Q: A lone tryptophan sits near the start of the target's helical stretch. What is this protein, and what is set against it?

A: It is a DUF2486 domain-containing protein from an unclassified Janthinobacterium, possibly just one domain, facing a 91-residue minibinder with two helices. Every structure and outcome here is a computed prediction, with nothing measured in an assay.

Q: The target reads: MSEQPFDPGIPLLTEVLSGPEALQQAEPVAEPEMMLPAAIEQPDWDAIEQRLTQRILHQVQGKIDHLLEERIAHVLQTALQNALIGMRGALREDLQQSLEHIVAHAVSHELGHLHPPQH

The starting binder reads: DEVRKLIEPFDRKIRRELERRPRRAARAIIRGARDDGRSSIEELLAAADRAAERVYERILEISRRLLRRLERELERYARRAARRARRRRRR

Co-folded model of the target and the binder:
């Protein structure tokens, strides 16, 4: 129904995806140095490094972003379920002790009416 | 709110790794290309694709370790919350 597990306050890799990488998504348009001649004796290694870095980042980011969102949601869901189980257990124990106290008090009160109070 | 504070360092660390490791891999590719004295753009792009797989695996390994730590921290938080609920009812 609803995708409730996401937390809008968590800065996931979404910021990295949308940040400086319009170059990756607008690849055919904003690429400087894309037409580097391969025969140049001294290529612009800084430009080539940036191009390789962006290519590697783009491929990794696409795989990681999807996986991390899924994994973080799973971790949160598991932790929340474990917390709820723990709280339910503590509440059940507390309710049982309270009920036992109430029953014990009611039984003592009934027995006090049948027998003269000794305490 | 408290969960957000536990996740924020994890997100920051992954962002840092995504920034650093691709650049490091690109530098290694270029260093190798300069040592060979001969590389085409096609060979550099193929090396980048292979490096991307290695970078992905490295970041995935780091992410798994961080997720296990996050899971332990969340379990501790949940246990403290359960203990606080019990203590409020004992007295």
């Amino acid at each position: 129904m609803s995708e409730q597990p996401f937390d809008p306050g968590i800065p996931l890799l979404t910021e990295v995806l949308s940040g400086p990488e319009a170059l990756q998504q607008a690849e055919p348009v904003a690429e400087p140095e894309m037409m580097l001649p391969a025969a140049i004796e001294q290529p612009d290694w800084d430009a080539i490094e940036q191009r390789l870095t962006q290519r590697i980042l783009h491929q990794v980011q696409g795989k990681i972003d999807h996986l991390l969102e899924e994994r973080i949601a799973h971790v949160l869901q598991t932790a929340l379920q474990n917390a709820l189980i723990g709280m339910r257990g503590a509440l059940r124990e507390d309710l049982q002790q309270s009920l036992e106290h109430i029953v014990a008090h009611a039984v003592s009160h009934e027995l006090g009416h049948l027998h003269p109070p000794q305490h | 709110d408290e969960v957000r504070k536990l996740i924020e360092p994890f997100d920051r660390k992954i962002r840092r790794e995504l920034e650093r490791r691709p650049r490091r891999a690109a530098r290694a590719i270029i260093r190798g290309a300069r040592d060979d004295g001969r590389s085409s753009i096609e060979e550099l792009l193929a090396a980048a694709d292979r490096a991307a797989e290695r970078v992905y695996e490295r970041i995935l390994e780091i992410s798994r370790r961080l997720l296990r730590r996050l899971e332990r921290e969340l379990e501790r938080y949940a246990r403290r919350a359960a203990r606080r609920a019990r203590r409020r009812r004992r007295r």

Does valine in place of the binder's Ile30 hurt or help binding?

A: Neither, as predicted, so the starting design remains the running best. Ile30, on the first helix, rests against target Trp45, Ile48, Glu49 and Leu52. The shorter valine keeps Trp45 and Glu49, and the pose shifts to bring binder Ala26 against Glu49, perhaps compensating.

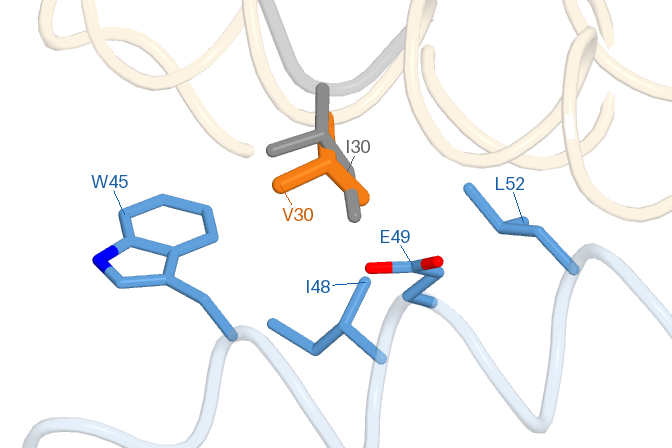
Valine (orange) in place of Ile30 (gray), with target Trp45, Ile48, Glu49 and Leu52 (blue). In every panel, a dashed line is a polar contact in that particular model; a bond that most other predictions lack is treated as absent in the text.

Q: What's the likely effect of leucine in place of Ile30, glutamine in place of Arg34 and isoleucine in place of Leu70?

A: Likely a loss in binding, and the complex cannot be placed reliably. Ile30 and Arg34 both lean on target Trp45, while Leu70, on the second helix, meets target Val75. Disturbing the tryptophan's cover may matter, but no single change can be blamed.

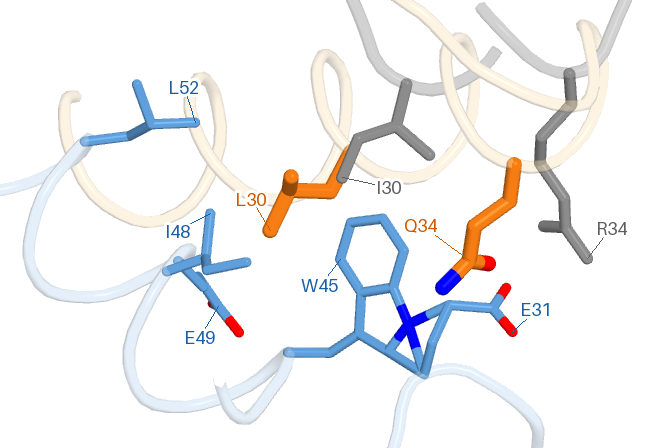
Leucine and glutamine in place of Ile30 and Arg34, near target Trp45, Ile48, Glu49 and Leu52.

Q: Is binding preserved with serine in place of Ala78?

A: Yes, essentially preserved in the prediction. The pose moves, but serine, nearly as small as alanine, still lies against target Ala83.

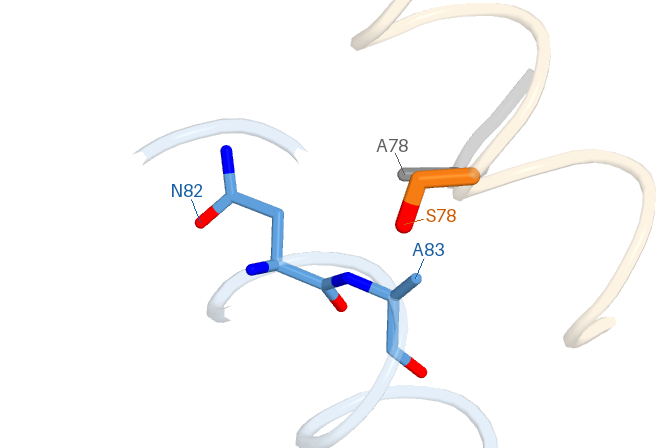
Serine in place of Ala78, beside target Asn82 and Ala83.

Q: True or false: with tryptophan in place of Ala25, the binder no longer binds as well as the running best.

A: True, it is predicted to bind less well, with no dependable pose. Ala25, on the first helix, only grazes target Ile56, and there is probably no room for a large indole ring.

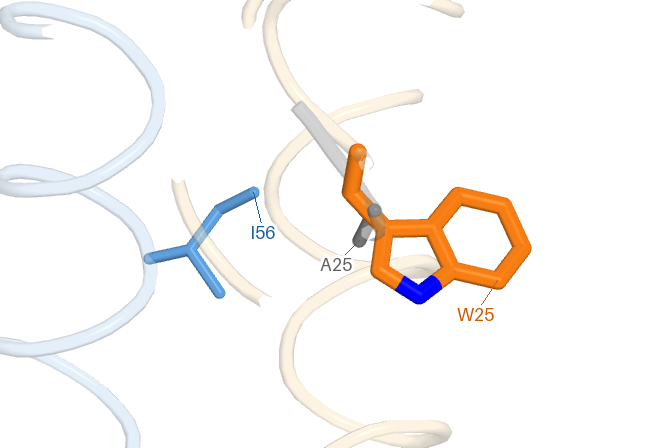
Tryptophan in place of Ala25, by target Ile56, laid onto the earlier pose.

Q: True or false: valine in place of Leu18 would outperform the running best.

A: False, the two are expected to tie. Leucine presses on target Leu57, whereas valine only brushes Leu57 and Ile64. In the shifted pose, binder Ile14 finds target Leu68 and binder Leu70 leaves target Val75, possibly an even trade.

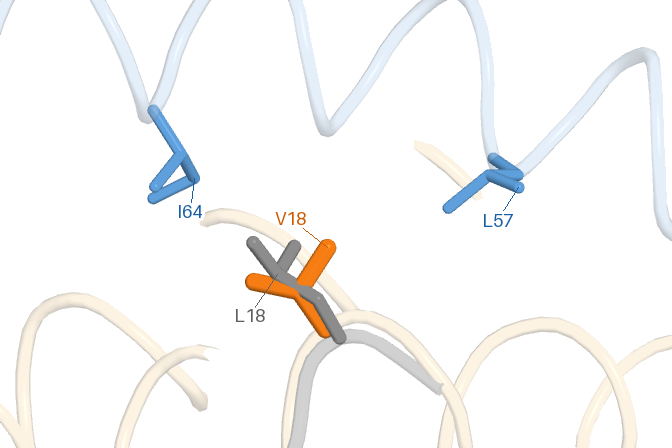
Valine in place of Leu18, with target Leu57 and Ile64.

Q: Is asparagine in place of Asp1 a gain or a loss?

A: A predicted gain, and this variant becomes the running best. Neither residue holds a lasting target contact from the binder's tip. The change removes a negative charge, and the pose shifts so that binder Tyr56 reaches target Leu67, but the contacts offer no direct explanation.

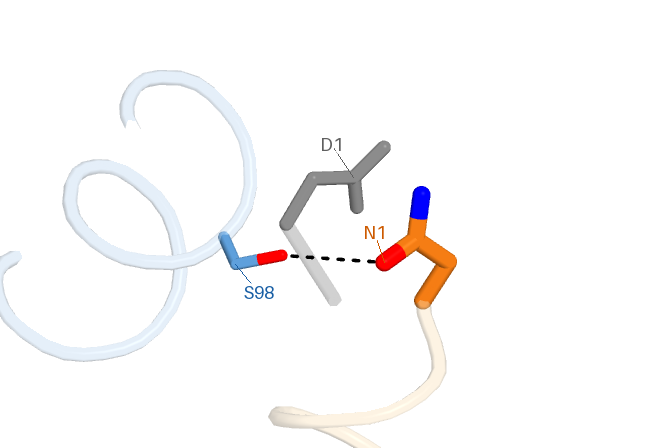
Asparagine in place of Asp1, with target Ser98.

Q: Does asparagine in place of Ala81 hurt or help?

A: Neither, by the prediction. In the running best, Ala81 just skims target Gly86, so there seems little to lose. Asparagine finds no regular partner, and binder Tyr56 slips off target Leu67.

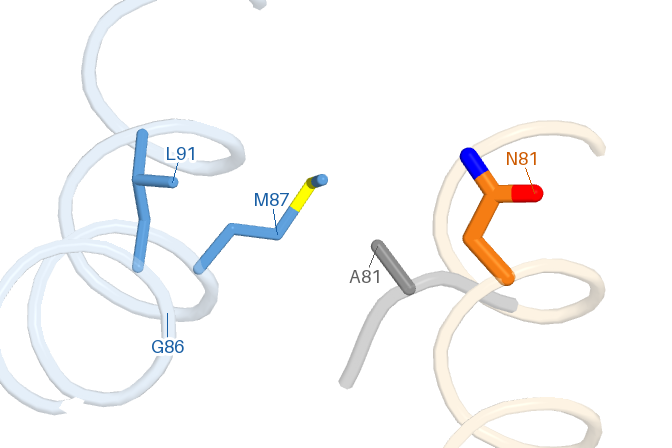
Asparagine in place of Ala81, near target Gly86, Met87 and Leu91.

Q: What's the likely effect of glutamate in place of Arg4, leucine in place of Ala51 and lysine in place of Arg64?

A: Likely no real change in binding. Arg4 is off the interface, Ala51 grazes target Ile56, and Arg64 sits near the like charge of target Arg71. None of the replacements engages the target steadily. As the pose shifts, binder Phe10 gains target Leu68, while binder Tyr56 and Leu74 lose target Leu67 and Ala79.

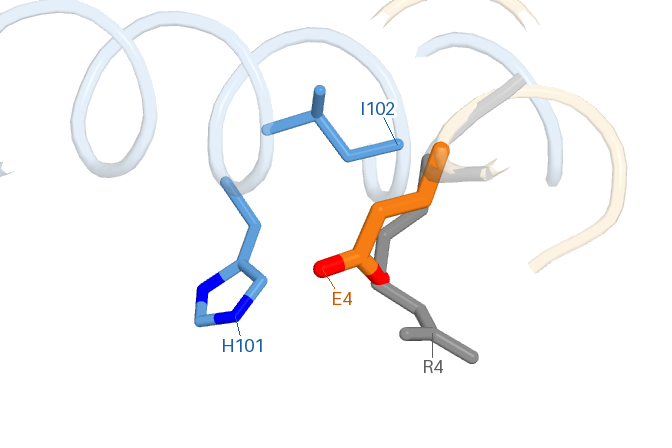
Glutamate in place of Arg4, with target His101 and Ile102.

Q: Is binding preserved with glutamine in place of Pro22, lysine in place of Ile29 and valine in place of Ala52?

A: No, predicted binding drops sharply, and no trustworthy pose emerges. Pro22 sits against target Ile56 and Leu57, Ile29 against target Leu52, and Ala52 against target Ile56 and Gln59. A charge on a hydrophobic patch or extra bulk in a close fit could each be costly, but their effects cannot be separated.

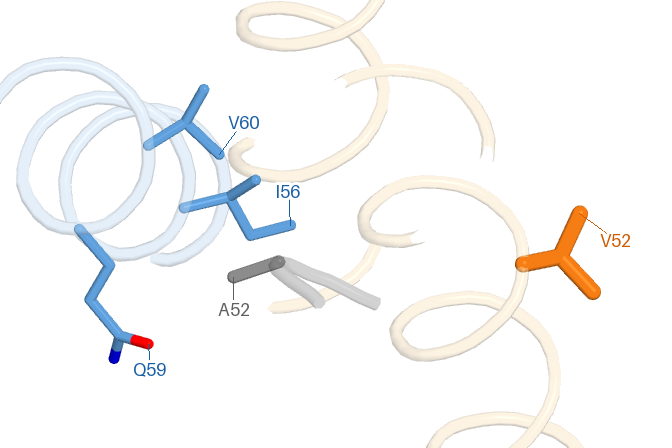
Valine in place of Ala52, by target Ile56, Gln59 and Val60, laid onto the earlier pose.

Q: True or false: with tyrosine in place of Glu8, the binder no longer binds as well.

A: False; it is modelled to bind just as well. The pose shifts, but neither side chain settles on the target from this spot on the first helix.

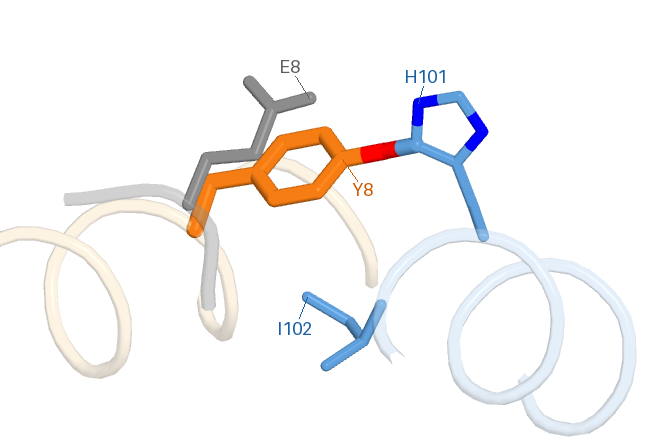
Tyrosine in place of Glu8, with target His101 and Ile102.

Q: True or false: leucine in place of Glu8 would outperform the running best.

A: False, the prediction is a tie. The pose again moves, and leucine also goes unpartnered. Acidic, aromatic and aliphatic residues fare alike, suggesting this position contributes little.

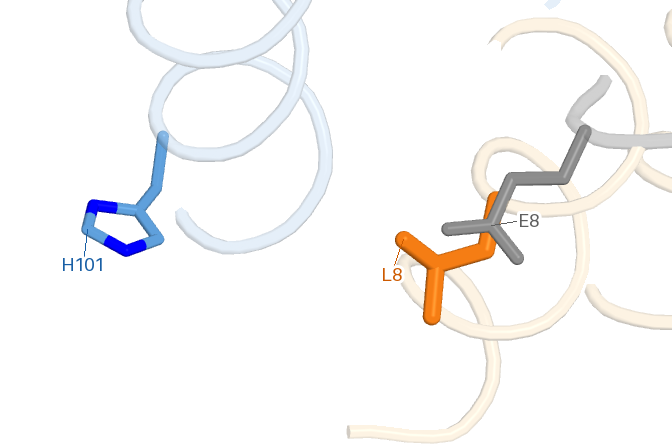
Leucine in place of Glu8, with target His101.

Q: Is glutamine in place of Asn1 a gain or a loss?

A: Seemingly a wash, as computed. Both are neutral amides, and neither has a stable hold on the target, so Asn1 stays.

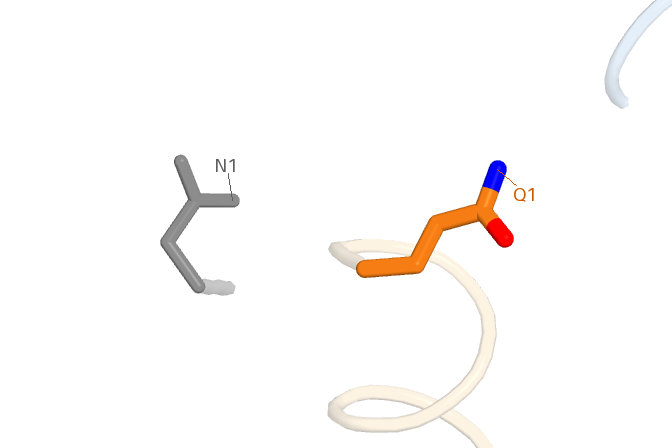
Glutamine in place of Asn1, with no target residue close enough to draw.

Q: Do alanine in place of Val3, methionine in place of Leu18 and aspartate in place of Ser39 hurt or help?

A: Neither, according to the prediction. Position 3 stays off the interface. The flexible methionine extends from target Leu57 to Val60 and Gln61, and Asp39, in the binder's loop, newly touches target Ile40. The wider contact brings no evident benefit.

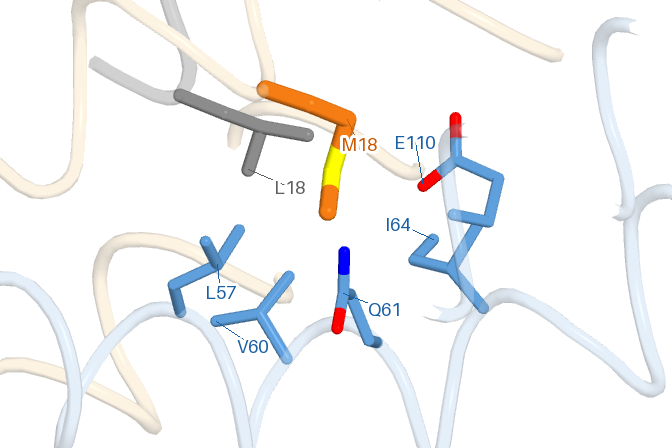
Methionine in place of Leu18, with target Leu57, Val60, Gln61 and Ile64.

Q: What's the likely effect of alanine in place of Ile59?

A: Likely a loss in binding, with the pose left uncertain. Ile59, on the second helix, nestles against target Ile64. Alanine presumably leaves a gap in the hydrophobic middle of the interface.

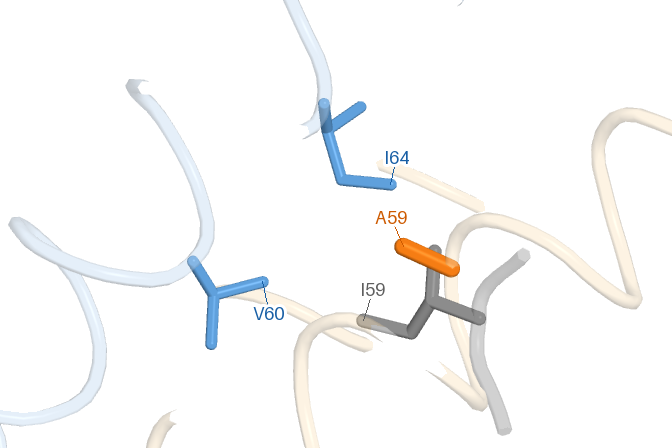
Alanine in place of Ile59, by target Val60 and Ile64, laid onto the earlier pose.

Q: Is binding preserved with phenylalanine in place of Ala78?

A: Preserved and greatly improved in the prediction, making this the running best. Alanine meets target Ala83, whereas the ring, in a shifted pose, lies on target Ala79 and Leu80. Binder Glu75 gains target Ala79 and Asn82, and binder Arg79 gains target Ala83, though binder Leu74 leaves target Ala79. Since serine made no difference here, the ring probably covers hydrophobic surface that small residues cannot reach.

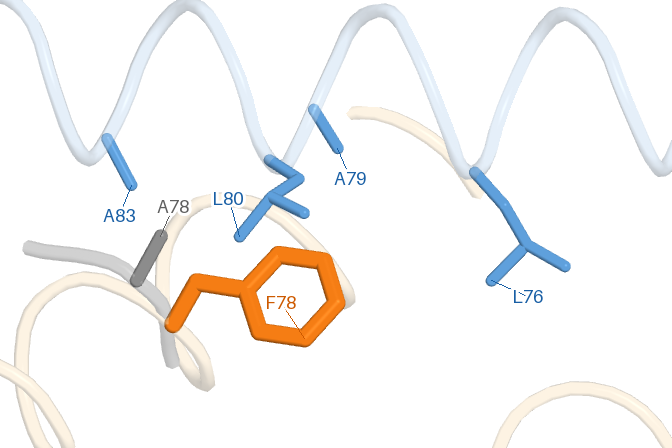
Phenylalanine in place of Ala78, with target Leu76, Ala79, Leu80 and Ala83.

Q: True or false: with serine in place of Glu71, the binder no longer binds as well.

A: False; predicted binding holds level. Glu71 lies along target Val75, while serine only brushes Val75 and Ala79. That contact appears dispensable.

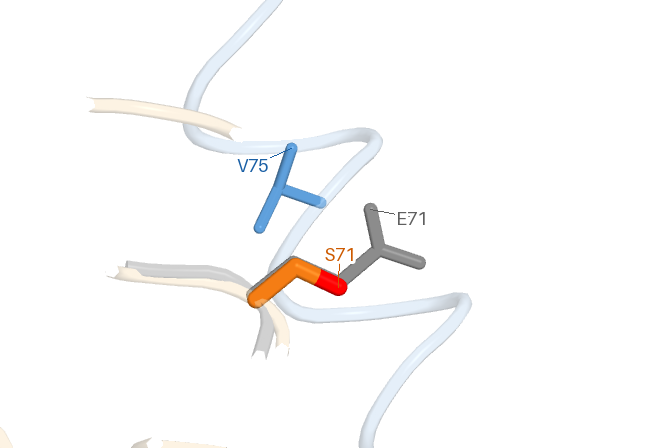
Serine in place of Glu71, beside target Val75.

Q: True or false: tyrosine in place of Arg27 would outperform the running best.

A: False, they are expected to tie. Tyrosine still rests on target Glu49 but gives up arginine's salt bridge to it, and far away binder Arg86 gains target Met87. The charge pair looks optional.

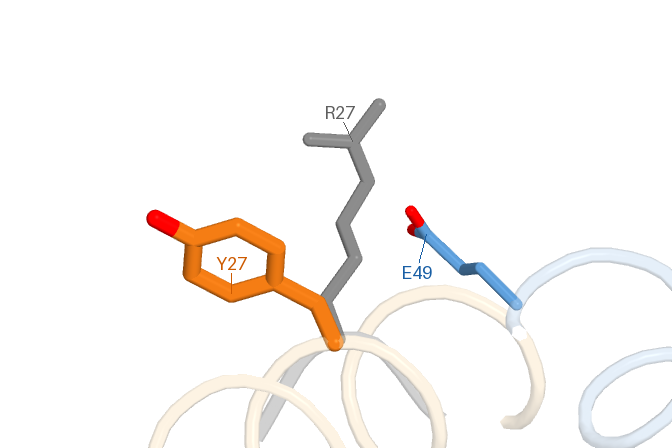
Tyrosine in place of Arg27, beside target Glu49.

Q: Are methionine in place of Leu18, valine in place of Ile30 and leucine in place of Ala85 a gain or a loss?

A: Seemingly neither, in the modelled complex. Methionine adds target Gln61 and Ile64 to leucine's Leu57 and Val60. Valine again lets go of target Ile48 and Leu52, as binder Ala26 and Ala33 move onto target Glu49 and Trp45. Leu85 reaches target Leu95, where alanine had no partner. Gains and losses may cancel.

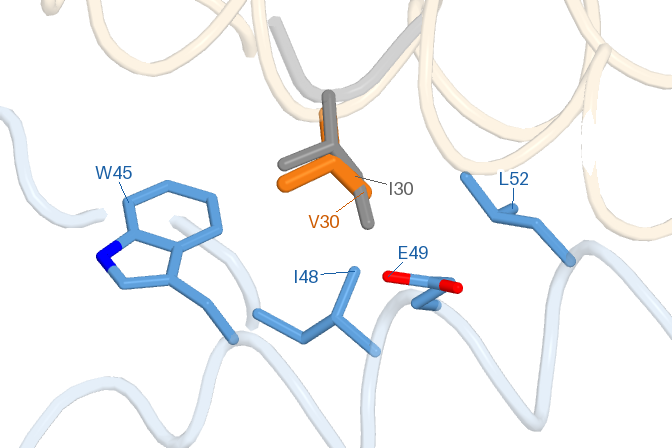
Valine in place of Ile30, with target Trp45, Ile48, Glu49 and Leu52.

Q: Do arginine in place of Asp11, serine in place of Pro22 and leucine in place of Ala82 hurt or help?

A: They are predicted to help, and all are kept. Asp11 has no steady partner, but arginine forms a salt bridge with target Glu69. Serine retains proline's contacts with target Ile56 and Leu57 and may suit a helix better. Leucine spreads from target Met87 onto Ala83 and Leu84. Elsewhere, binder Leu18, Glu19 and Glu71 gain target Gln61, Leu57 and Thr78 respectively, while binder Leu60 loses target Leu67. No one change can be singled out.

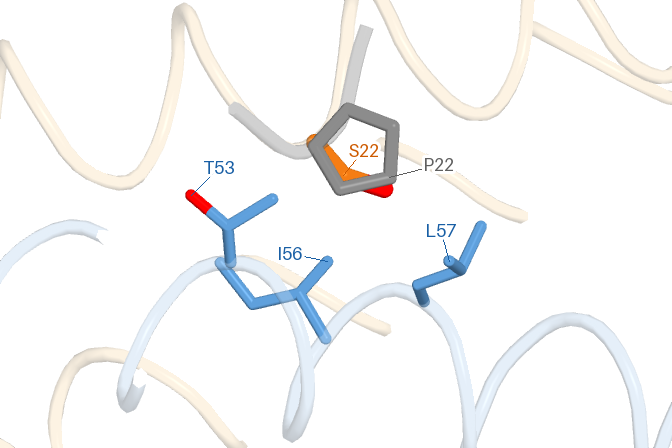
Serine in place of Pro22, with target Thr53, Ile56 and Leu57.

Q: Which design is best overall?

A: That last variant, carrying Asn1, Arg11, Ser22, Phe78 and Leu82. Its interface is modelled with confidence, and its predicted binding is far better than the starting design's.

Its sequence is: NEVRKLIEPFRRKIRRELERRSRRAARAIIRGARDDGRSSIEELLAAADRAAERVYERILEISRRLLRRLERELERYFRRALRRARRRRRR

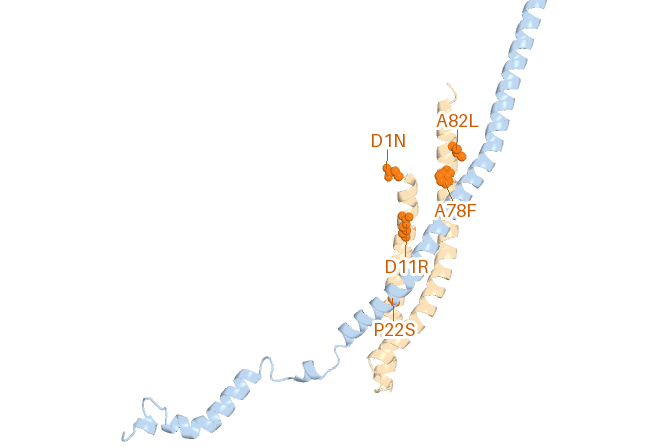
The final complex, with the target pale blue, the binder pale orange and the changed side chains as orange spheres.

Q: What does this target want from a binder?

A: The predictions favor two helices covering its long hydrophobic face. At one end, isoleucine or valine at binder position 30 covers target Trp45, helped by Arg34, with Ile29 on target Leu52. In the middle, they favor small residues at binder positions 22, 25 and 52 around target Ile56, a hydrophobic residue at 18 by target Leu57, and a substantial one such as Ile59 on target Ile64.

Farther along, the clearest benefit comes from binder Phe78 over target Leu76, Ala79 and Leu80. Leucine at binder position 82 near target Met87 and arginine at 11 opposite target Glu69 are favored only as part of a group. A neutral amide at position 1 is also favored, for unclear reasons.

The predictions argue against tryptophan at binder position 25, alanine at 59, and the combined changes at 22, 29 and 52 or at 30, 34 and 70. Adding hydrophobic bulk where it finds no partner, as at position 8, brings no predicted gain.